# Design review: an antibody against a sugar metabolism transcriptional regulator

The target is a sugar metabolism transcriptional regulator from Gammaproteobacteria; the sequence shown may be only one domain of it.

Target sequence: MLLVDLRNYIATRGRVSMRDLSLHFQIEPEAVRGMLEHWIRKGKITRDAACPPCGSGCCNCATDLTEFYLWRETT

Starting antibody, heavy-chain and light-chain variable domains: VH: QVQLVESGGGVVQPGRSLRLSCAASGFTFSDYFMHWVRQAPGKGLEWVAVINTDPDYKYYTDSVKGRFTISRDNSKNTLYLQMNTLRAEDTAVYYCAREYGYGPDSEPGYMDVWGKGTTVTVSS VL: DIQMTQSPSSLSASVGDRVTITCRASQSIFSLLNWYQQKPGKAPKLLIYAASSLQSGVPSRFSGSGSGTDFTLTISSLQPEDFATYYCQQDFGSTLTFGGGTKVEIK

Predicted structure:
Amino acid sequence: MLLVDLRNYIATRGRVSMRDLSLHFQIEPEAVRGMLEHWIRKGKITRDAACPPCGSGCCNCATDLTEFYLWRETT
Amino acid sequence: QVQLVESGGGVVQPGRSLRLSCAASGFTFSDYFMHWVRQAPGKGLEWVAVINTDPDYKYYTDSVKGRFTISRDNSKNTLYLQMNTLRAEDTAVYYCAREYGYGPDSEPGYMDVWGKGTTVTVSS
Amino acid sequence: DIQMTQSPSSLSASVGDRVTITCRASQSIFSLLNWYQQKPGKAPKLLIYAASSLQSGVPSRFSGSGSGTDFTLTISSLQPEDFATYYCQQDFGSTLTFGGGTKVEIK
Repeated sequence: MLLVDLRNYIATRGRVSMRDLSLHFQIEPEAVRGMLEHWIRKGKITRDAACPPCGSGCCNCATDLTEFYLWRETT
Repeated sequence: QVQLVESGGGVVQPGRSLRLSCAASGFTFSDYFMHWVRQAPGKGLEWVAVINTDPDYKYYTDSVKGRFTISRDNSKNTLYLQMNTLRAEDTAVYYCAREYGYGPDSEPGYMDVWGKGTTVTVSS
Repeated sequence: DIQMTQSPSSLSASVGDRVTITCRASQSIFSLLNWYQQKPGKAPKLLIYAASSLQSGVPSRFSGSGSGTDFTLTISSLQPEDFATYYCQQDFGSTLTFGGGTKVEIK
């Protein structure tokens, strides 16, 4: 249920952060990461954390709470 | 009929390379995730690698990372395993397998079709 | 890395016996556990997927149960064709792992 609920939450929103997921489900980021890696392996979700070199300010580099994840549309 | 046929096994010395092929027929190869699973003589099954359909994702067991490369050619319906820097512990029967599953509601995946295997022996 | 501890590693049983094989995951894998049967010289064959779902064509004497970390495969009445090695396999982690296997032998 939780594993599927997390997937469906991302599918509905299209793009979510680790922070959003951790707060919404009230689960530690480490446990959320495990579930995300499962869905990434299954091709349902992709990581949208392409960050320029640190110091740009356009995204937070490599932190658990500021990584973004995208629902992978299938036609 | 749905079929997977491995080839390319043989006897090689440690440190050498070998390329395995898995020919698929009877299904739309490009729609399926594909796996390599190996079994050392008298031992259990060990998952080796998976590749998705595009492909843009590949995952490996730790003992083969940096040495083995899984790949596919969807126009030829063929899965490959490039094995570099072979070690004695890589001696095994190598199976290719098709993953079934993953409908809209996260159906569990399992390896539903297996080849008969090809034998790799790494010995000095 | 999700370790799968399968027990027993082997057992001897007679035709008609009830056989129970267990598999324990090092962390929750929800119900993402598969059971395979392998006979000597053959590729593995799927028996059970999603912990408890019976694959098409598999006899109803096979059943699976469990969720989270503890899983069981049961053969209600062992038949001559069931003497084989059985493997559990988790499908949750970023890598897949099999249990060490359980060899079921004739007594």

Every structure and outcome here was computed; nothing was measured at the bench, so each effect is a prediction. Residues are numbered sequentially along each chain.

## 1. Heavy-chain N52Y, Y59P and Y102Q with light-chain F92I

This candidate combined heavy-chain N52Y, Y59P and Y102Q with light-chain F92I. Predicted affinity decreased greatly, and the starting design remained the running best. There, light-chain Phe92 lay against target Leu3, Met35 and His38, and heavy-chain Tyr59 covered target Arg41. Asn52 and Tyr102 made only slight contact. The model could not place the changed antibody reliably. Losing aromatic surface at Phe92 and Tyr59 may have contributed, but the four effects cannot be separated.

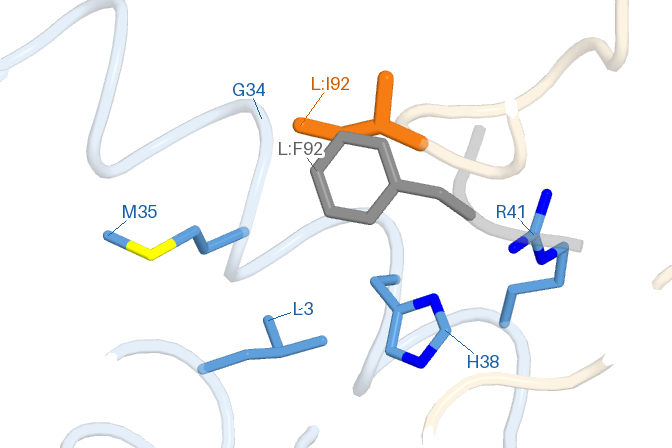
Light-chain F92I near target Leu3, Met35, His38 and Arg41, with the old side chain gray, the new one orange and target residues blue. Throughout, dashed lines are the polar contacts of just the one model drawn; the text follows the consensus of the predictions, so the two can differ.

## 2. Heavy-chain F33Y, G103Q, D105H and S106P

Four heavy-chain substitutions were made together: F33Y, G103Q, D105H and S106P. The result was a large decrease in predicted affinity, so the running best stood. Before the change, Phe33 rested on target Lys42, Asp105 formed a salt bridge with target Arg7, and Ser106 touched that same arginine. No dependable pose replaced them. Replacing the acidic Asp105 probably weakened the pairing with Arg7, though no single substitution can be blamed.

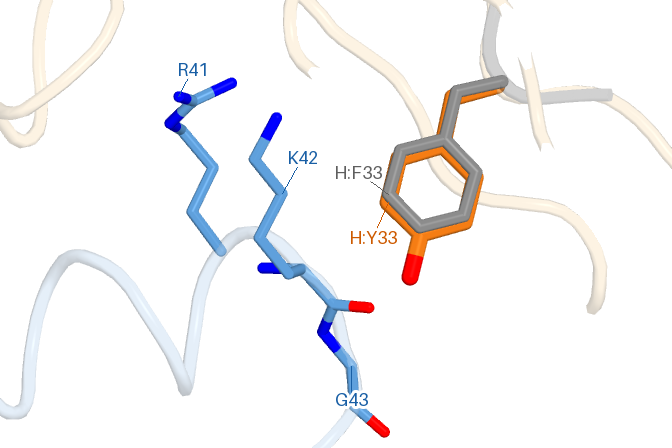
Heavy-chain F33Y near target Arg41, Lys42 and Gly43.

## 3. Heavy-chain Y57D

The single substitution was heavy-chain Y57D, in CDR-H2. Predicted affinity increased, and this candidate became the running best. Tyr57 had lain against target Ile40 and Thr46; Asp57 instead formed a salt bridge with target Arg72. The likely reason is charge: a negative side chain suits a positively charged arginine.

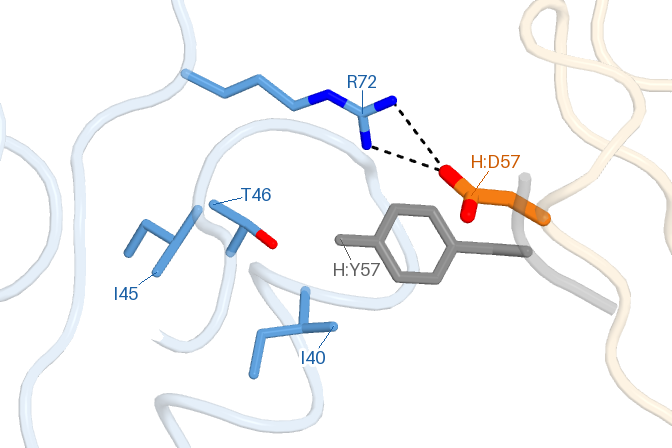
Heavy-chain Y57D near target Ile40, Thr46 and Arg72.

## 4. Heavy-chain G103L and P104A with light-chain D91R and F92Y

Here heavy-chain G103L and P104A were joined by light-chain D91R and F92Y. Predicted affinity fell sharply against the running best, which was kept. In that design, light-chain Asp91 formed salt bridges with target Arg41 and Lys42, while its backbone hydrogen-bonded to His38 and Arg41. The new candidate had no trustworthy placement. Putting a positive arginine beside two positive target residues would be expected to cause repulsion, but the other three substitutions may also have mattered.

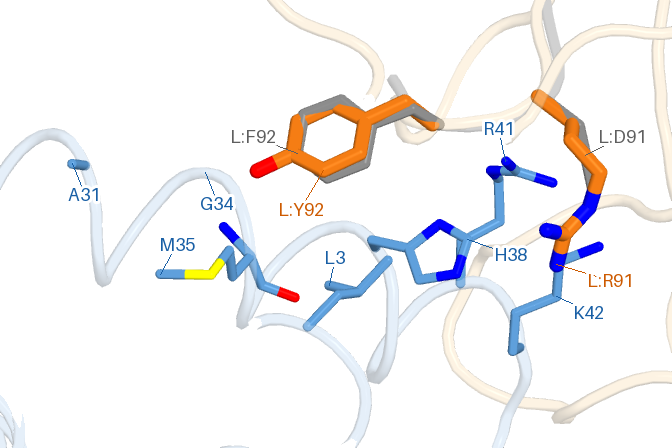
Light-chain D91R and F92Y, laid onto the earlier design's pose, near target Leu3, Met35, His38, Arg41 and Lys42.

## 5. Heavy-chain N52L

Heavy-chain N52L was tested alone. It brought a large decrease in predicted affinity, leaving the running best in place. Asn52 had made light contact with target Arg41, Gly43 and Arg72; Leu52 touched Ile40, Arg41 and Gly43 just as lightly. Elsewhere, the backbone hydrogen bond from heavy-chain Gly103 to target Lys44 disappeared. A nonpolar side chain may suit this largely polar spot less well, yet these small changes do not fully explain so large a drop.

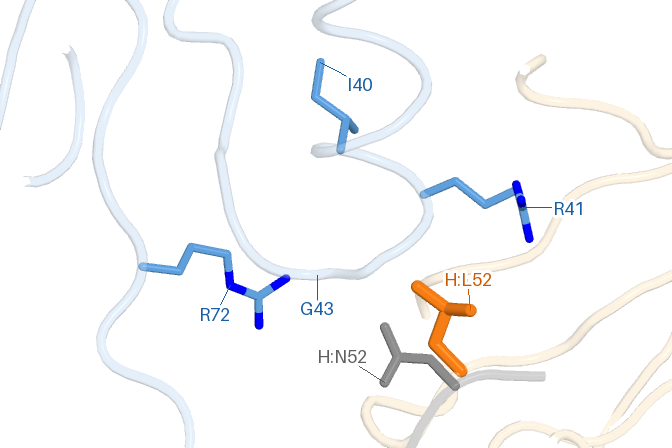
Heavy-chain N52L near target Ile40, Arg41, Gly43 and Arg72.

## 6. Heavy-chain E107P

The next candidate carried only heavy-chain E107P, in CDR-H3. Its predicted affinity was far lower, and the running best was unchanged. Neither Glu107 nor Pro107 held a lasting contact with the target. The backbone of nearby Pro104 even gained a hydrogen bond to target Arg7. The contacts therefore leave the decrease unexplained.

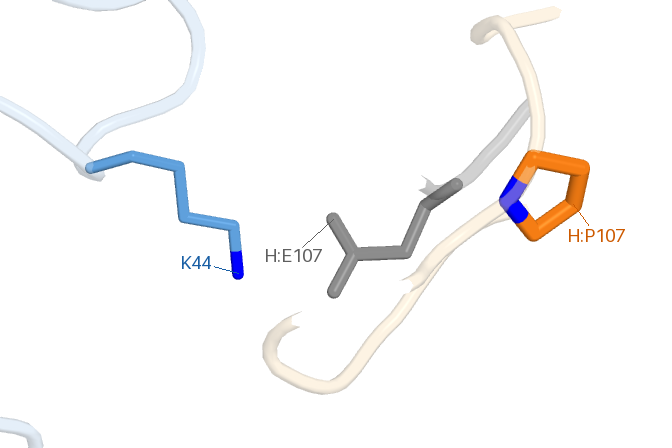
Heavy-chain E107P, with target Lys44 drawn.

## 7. Light-chain D91T

Light-chain D91T was made by itself. Predicted affinity dropped heavily, so the running best was retained. Asp91 had bridged target Arg41 and Lys42 through its charge, with further backbone hydrogen bonds to His38 and Arg41. With Thr91, the model found no reliable arrangement. Threonine is polar but uncharged, so it cannot replace those salt bridges, which is a probable reason for the loss.

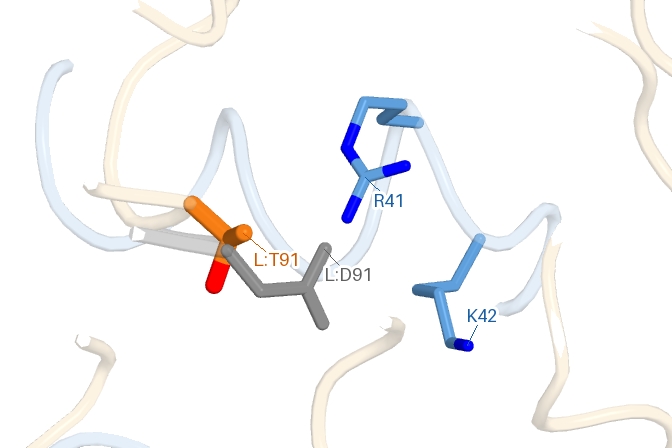
Light-chain D91T near target Arg41 and Lys42.

## 8. Heavy-chain P55I, D57Y, G101Q and Y102V

This candidate combined heavy-chain P55I, D57Y, G101Q and Y102V. Predicted affinity was essentially unchanged, and the running best was not replaced. Tyr57 returned to target Ile40 and Thr46, giving up Asp57's salt bridge with Arg72, and Gln101 brushed Lys42. Positions 55 and 102 stayed out of steady contact. Heavy-chain Asp105 now paired with target Arg7 and Ser106 hydrogen-bonded to Lys44, while the Gly103 backbone bond to Lys44 was lost. The gained contacts may have offset the lost ones.

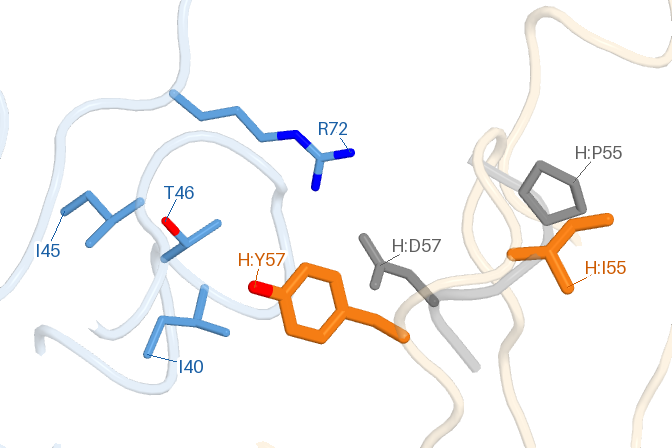
Heavy-chain P55I and D57Y near target Ile40, Thr46 and Arg72.

## 9. Heavy-chain Y32F

Heavy-chain Y32F removed one hydroxyl group from CDR-H1. Predicted affinity stayed about the same, and the running best was kept. Neither Tyr32 nor Phe32 made steady contact with the target, which probably accounts for the small effect.

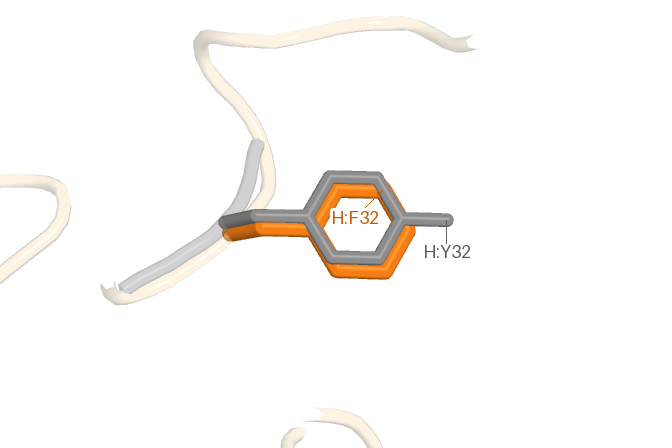
Heavy-chain Y32F, with no target residue close enough to be drawn.

## 10. Heavy-chain D57A and S106G with light-chain L32I and G93L

Heavy-chain D57A and S106G were combined with light-chain L32I and G93L. Predicted affinity decreased by a wide margin, and the running best held. In it, Asp57 paired with target Arg72, light-chain Leu32 lay against Leu3 and His38, and the Gly93 backbone hydrogen-bonded to Arg41. None of this was reliably reproduced. Alanine cannot supply Asp57's charge, one possible factor among four substitutions.

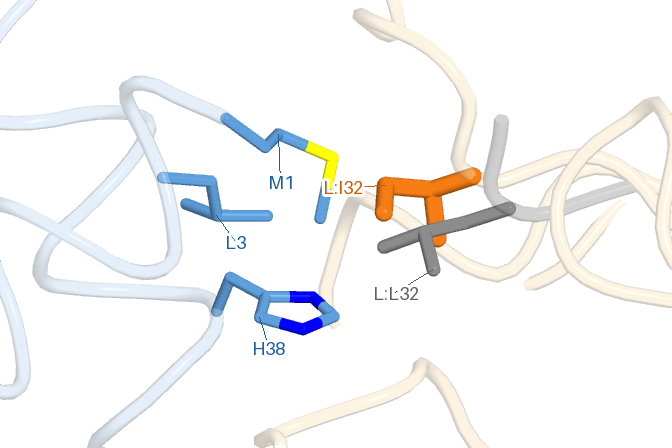
Light-chain L32I near target Met1, Leu3 and His38.

## 11. Heavy-chain D57E, S106N and E107T with light-chain L96K

The set was heavy-chain D57E, S106N and E107T plus light-chain L96K. Against the running best, which remained, predicted affinity was much reduced. Light-chain Leu96 had rested on target Arg41, and heavy-chain Asp57 had paired with Arg72. The changed antibody had no settled pose. Lys96 would put positive charge near a positive arginine, a plausible penalty. D57E kept the negative charge, but its own effect is hidden by the others.

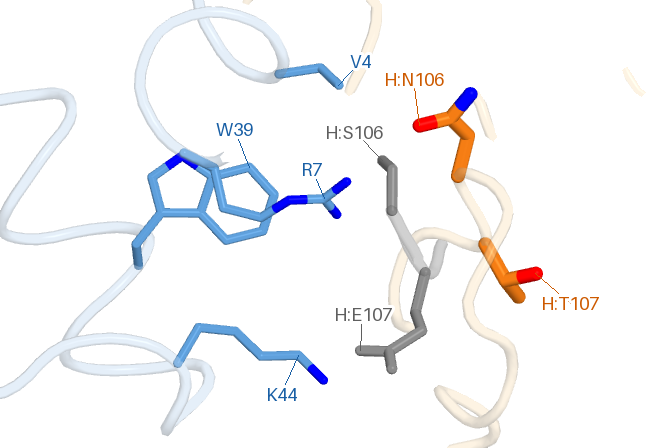
Heavy-chain S106N and E107T, laid onto the earlier design's pose, near target Val4, Arg7, Trp39 and Lys44.

## 12. Heavy-chain D57R, Y59Q and E107N with light-chain L96I

Heavy-chain D57R, Y59Q and E107N were tried with light-chain L96I. The outcome was a large predicted loss of affinity, and the running best carried on. Arg57 gave up the salt bridge with target Arg72; its side chain instead lay against Ile40 and hydrogen-bonded to that residue's backbone. Gln59 lost Tyr59's contact with Arg41, whereas Ile96 kept Leu96's. Position 107 remained without steady contact. Reversing the charge at position 57 may have hurt, though the substitutions were not separated.

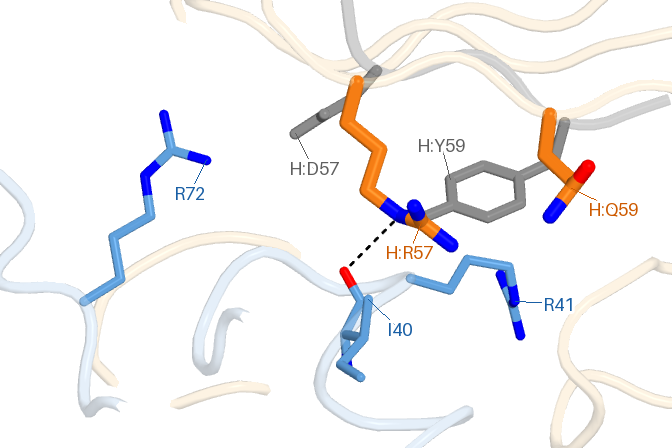
Heavy-chain D57R and Y59Q near target Ile40, Arg41 and Arg72.

## 13. Heavy-chain D57Y, G103Y and S106V with light-chain D91Q

This candidate joined heavy-chain D57Y, G103Y and S106V to light-chain D91Q. Predicted affinity decreased strongly, and the running best was untouched. Two charged anchors were altered at once: heavy-chain Asp57, paired with target Arg72, and light-chain Asp91, paired with Arg41 and Lys42. No pose could be trusted afterwards. The loss of negative charge is a reasonable suspect, but this combination cannot show which substitution mattered most.

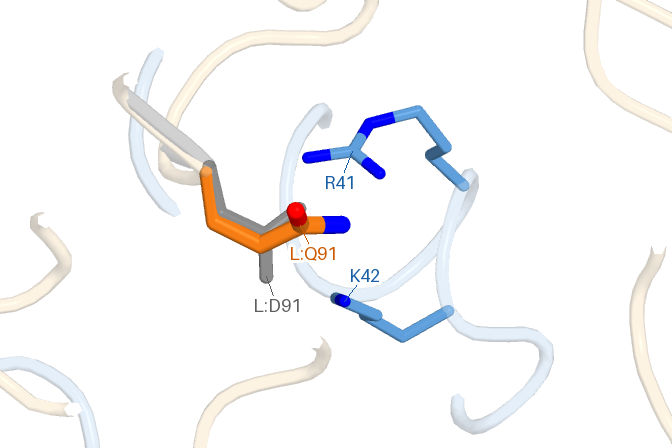
Light-chain D91Q, laid onto the earlier design's pose, near target Arg41 and Lys42.

## 14. Light-chain F30N

Light-chain F30N was a lone change in CDR-L1. Predicted affinity decreased, plainly though not drastically, and the running best stayed. Phe30 had lain against target Met1, Leu3 and Met35; Asn30 made only slight contact with Leu3. Light-chain Phe92 also lost its contact with His38. A small polar side chain probably suits this nonpolar patch less well than an aromatic ring.

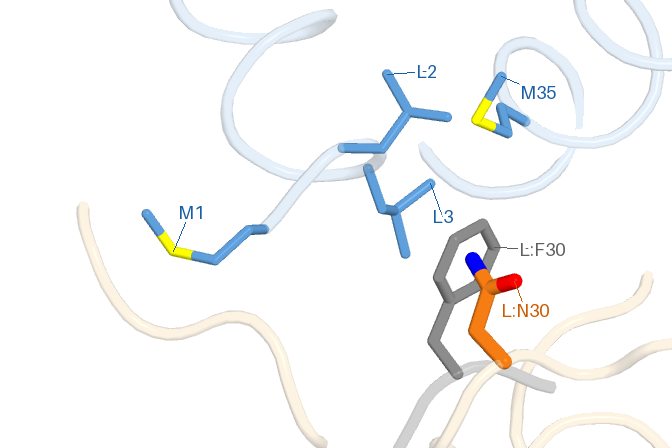
Light-chain F30N near target Met1, Leu3 and Met35.

## 15. Heavy-chain G109N

Only heavy-chain G109N was changed. Predicted affinity went down greatly, so the running best was kept. Gly109 had just grazed target Lys42, while Asn109 lay against that lysine and hydrogen-bonded to it. The added contact does not explain the decrease.

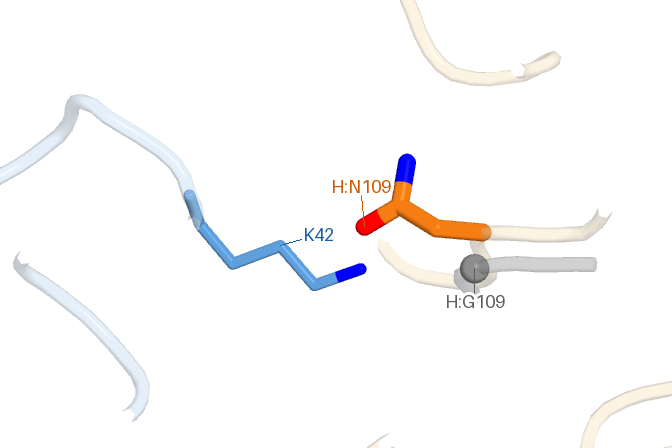
Heavy-chain G109N near target Lys42.

## 16. Heavy-chain D56N, E107P, P108I and Y110F

Four heavy-chain substitutions, D56N, E107P, P108I and Y110F, were introduced together. Predicted affinity increased, and this candidate became the running best. Pro107 now lay against target Met1, Leu3, Val4, His38 and Trp39, with a backbone hydrogen bond to His38. Ile108 touched Lys42 lightly; positions 56 and 110 had no steady contact. Asp105 also regained its salt bridge with Arg7, and the backbone bond to Lys44 passed from Gly103 to Pro104. Nonpolar contact at Pro107 may have helped, but E107P alone had lowered predicted affinity, so the credit belongs to the combination.

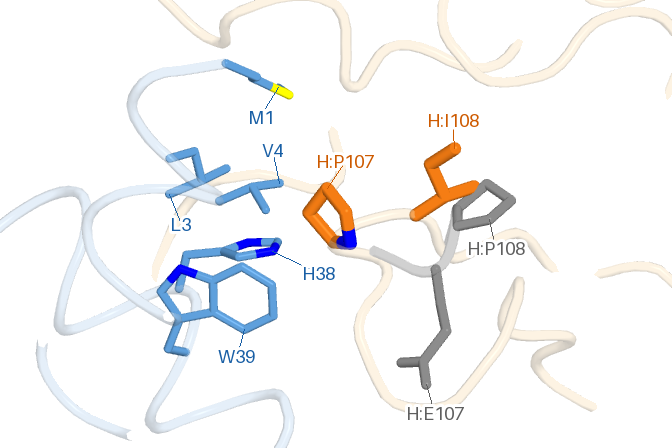
Heavy-chain E107P and P108I, with the old binder laid onto the new pose, near target Met1, Leu3, Val4, His38 and Trp39.

## 17. Light-chain D91Q

Light-chain D91Q was now tested alone. Predicted affinity decreased greatly, and the running best was unchanged. Asp91 still held target Arg41 and Lys42 by salt bridges, with backbone hydrogen bonds to His38 and Arg41; Gln91 left no dependable pose. Glutamine is similar in polarity but carries no charge, which probably explains much of the loss.

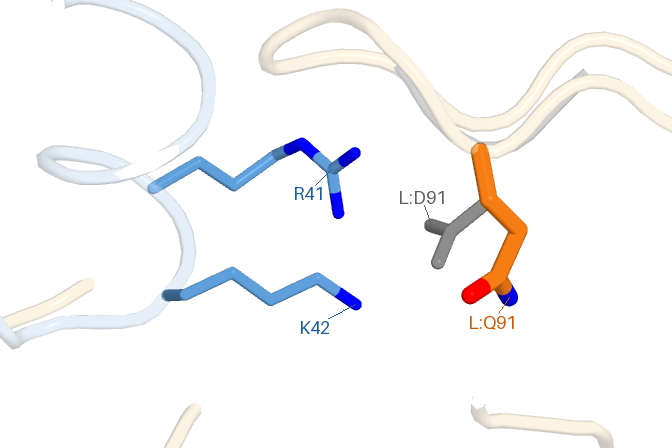
Light-chain D91Q, laid onto the earlier design's pose, near target Arg41 and Lys42.

## The final design and what this target wants

The overall best was the candidate with heavy-chain Y57D, D56N, E107P, P108I and Y110F, with a predicted affinity far above the starting design's.

Final antibody, heavy-chain and light-chain variable domains: VH: QVQLVESGGGVVQPGRSLRLSCAASGFTFSDYFMHWVRQAPGKGLEWVAVINTDPNDKYYTDSVKGRFTISRDNSKNTLYLQMNTLRAEDTAVYYCAREYGYGPDSPIGFMDVWGKGTTVTVSS VL: DIQMTQSPSSLSASVGDRVTITCRASQSIFSLLNWYQQKPGKAPKLLIYAASSLQSGVPSRFSGSGSGTDFTLTISSLQPEDFATYYCQQDFGSTLTFGGGTKVEIK

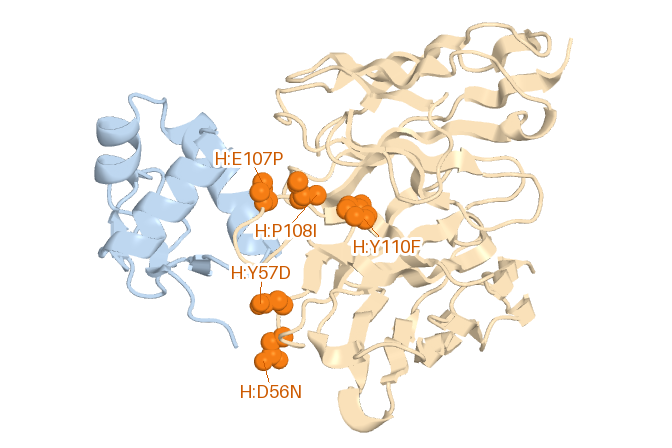
The whole final complex, with the target pale blue, the binder pale orange and the side chains that differ from the start shown as orange spheres.

The predictions favor negative charge against the target's basic residues. The clearest case is light-chain Asp91, facing Arg41 and Lys42: threonine and glutamine each caused a large predicted loss alone, and arginine fared badly in a combination. Heavy-chain Asp57 helped when introduced alone, pairing with Arg72, yet a combination that restored tyrosine scored no change, so it seems useful rather than essential. Heavy-chain Asp54, Glu99 and Asp105 pair with Arg72, Lys42 and Arg7. The first two were never varied, and Asp105 changed only within a group.

The nonpolar patch around Met1, Leu3 and Met35 favors an aromatic side chain at light-chain position 30. Phe92 beside it also looks worth keeping, although its replacements were never tested alone. Heavy-chain Pro107 adds nonpolar contact here, but only alongside its partner substitutions did it accompany a gain. Tyr59 and light-chain Leu96 cover Arg41; evidence for them is likewise mixed with other changes.

The predictions advise against losing the charge at light-chain position 91, polar replacement of Phe30, and heavy-chain N52L or G109N. The last is a caution that an extra contact does not guarantee a better predicted binder.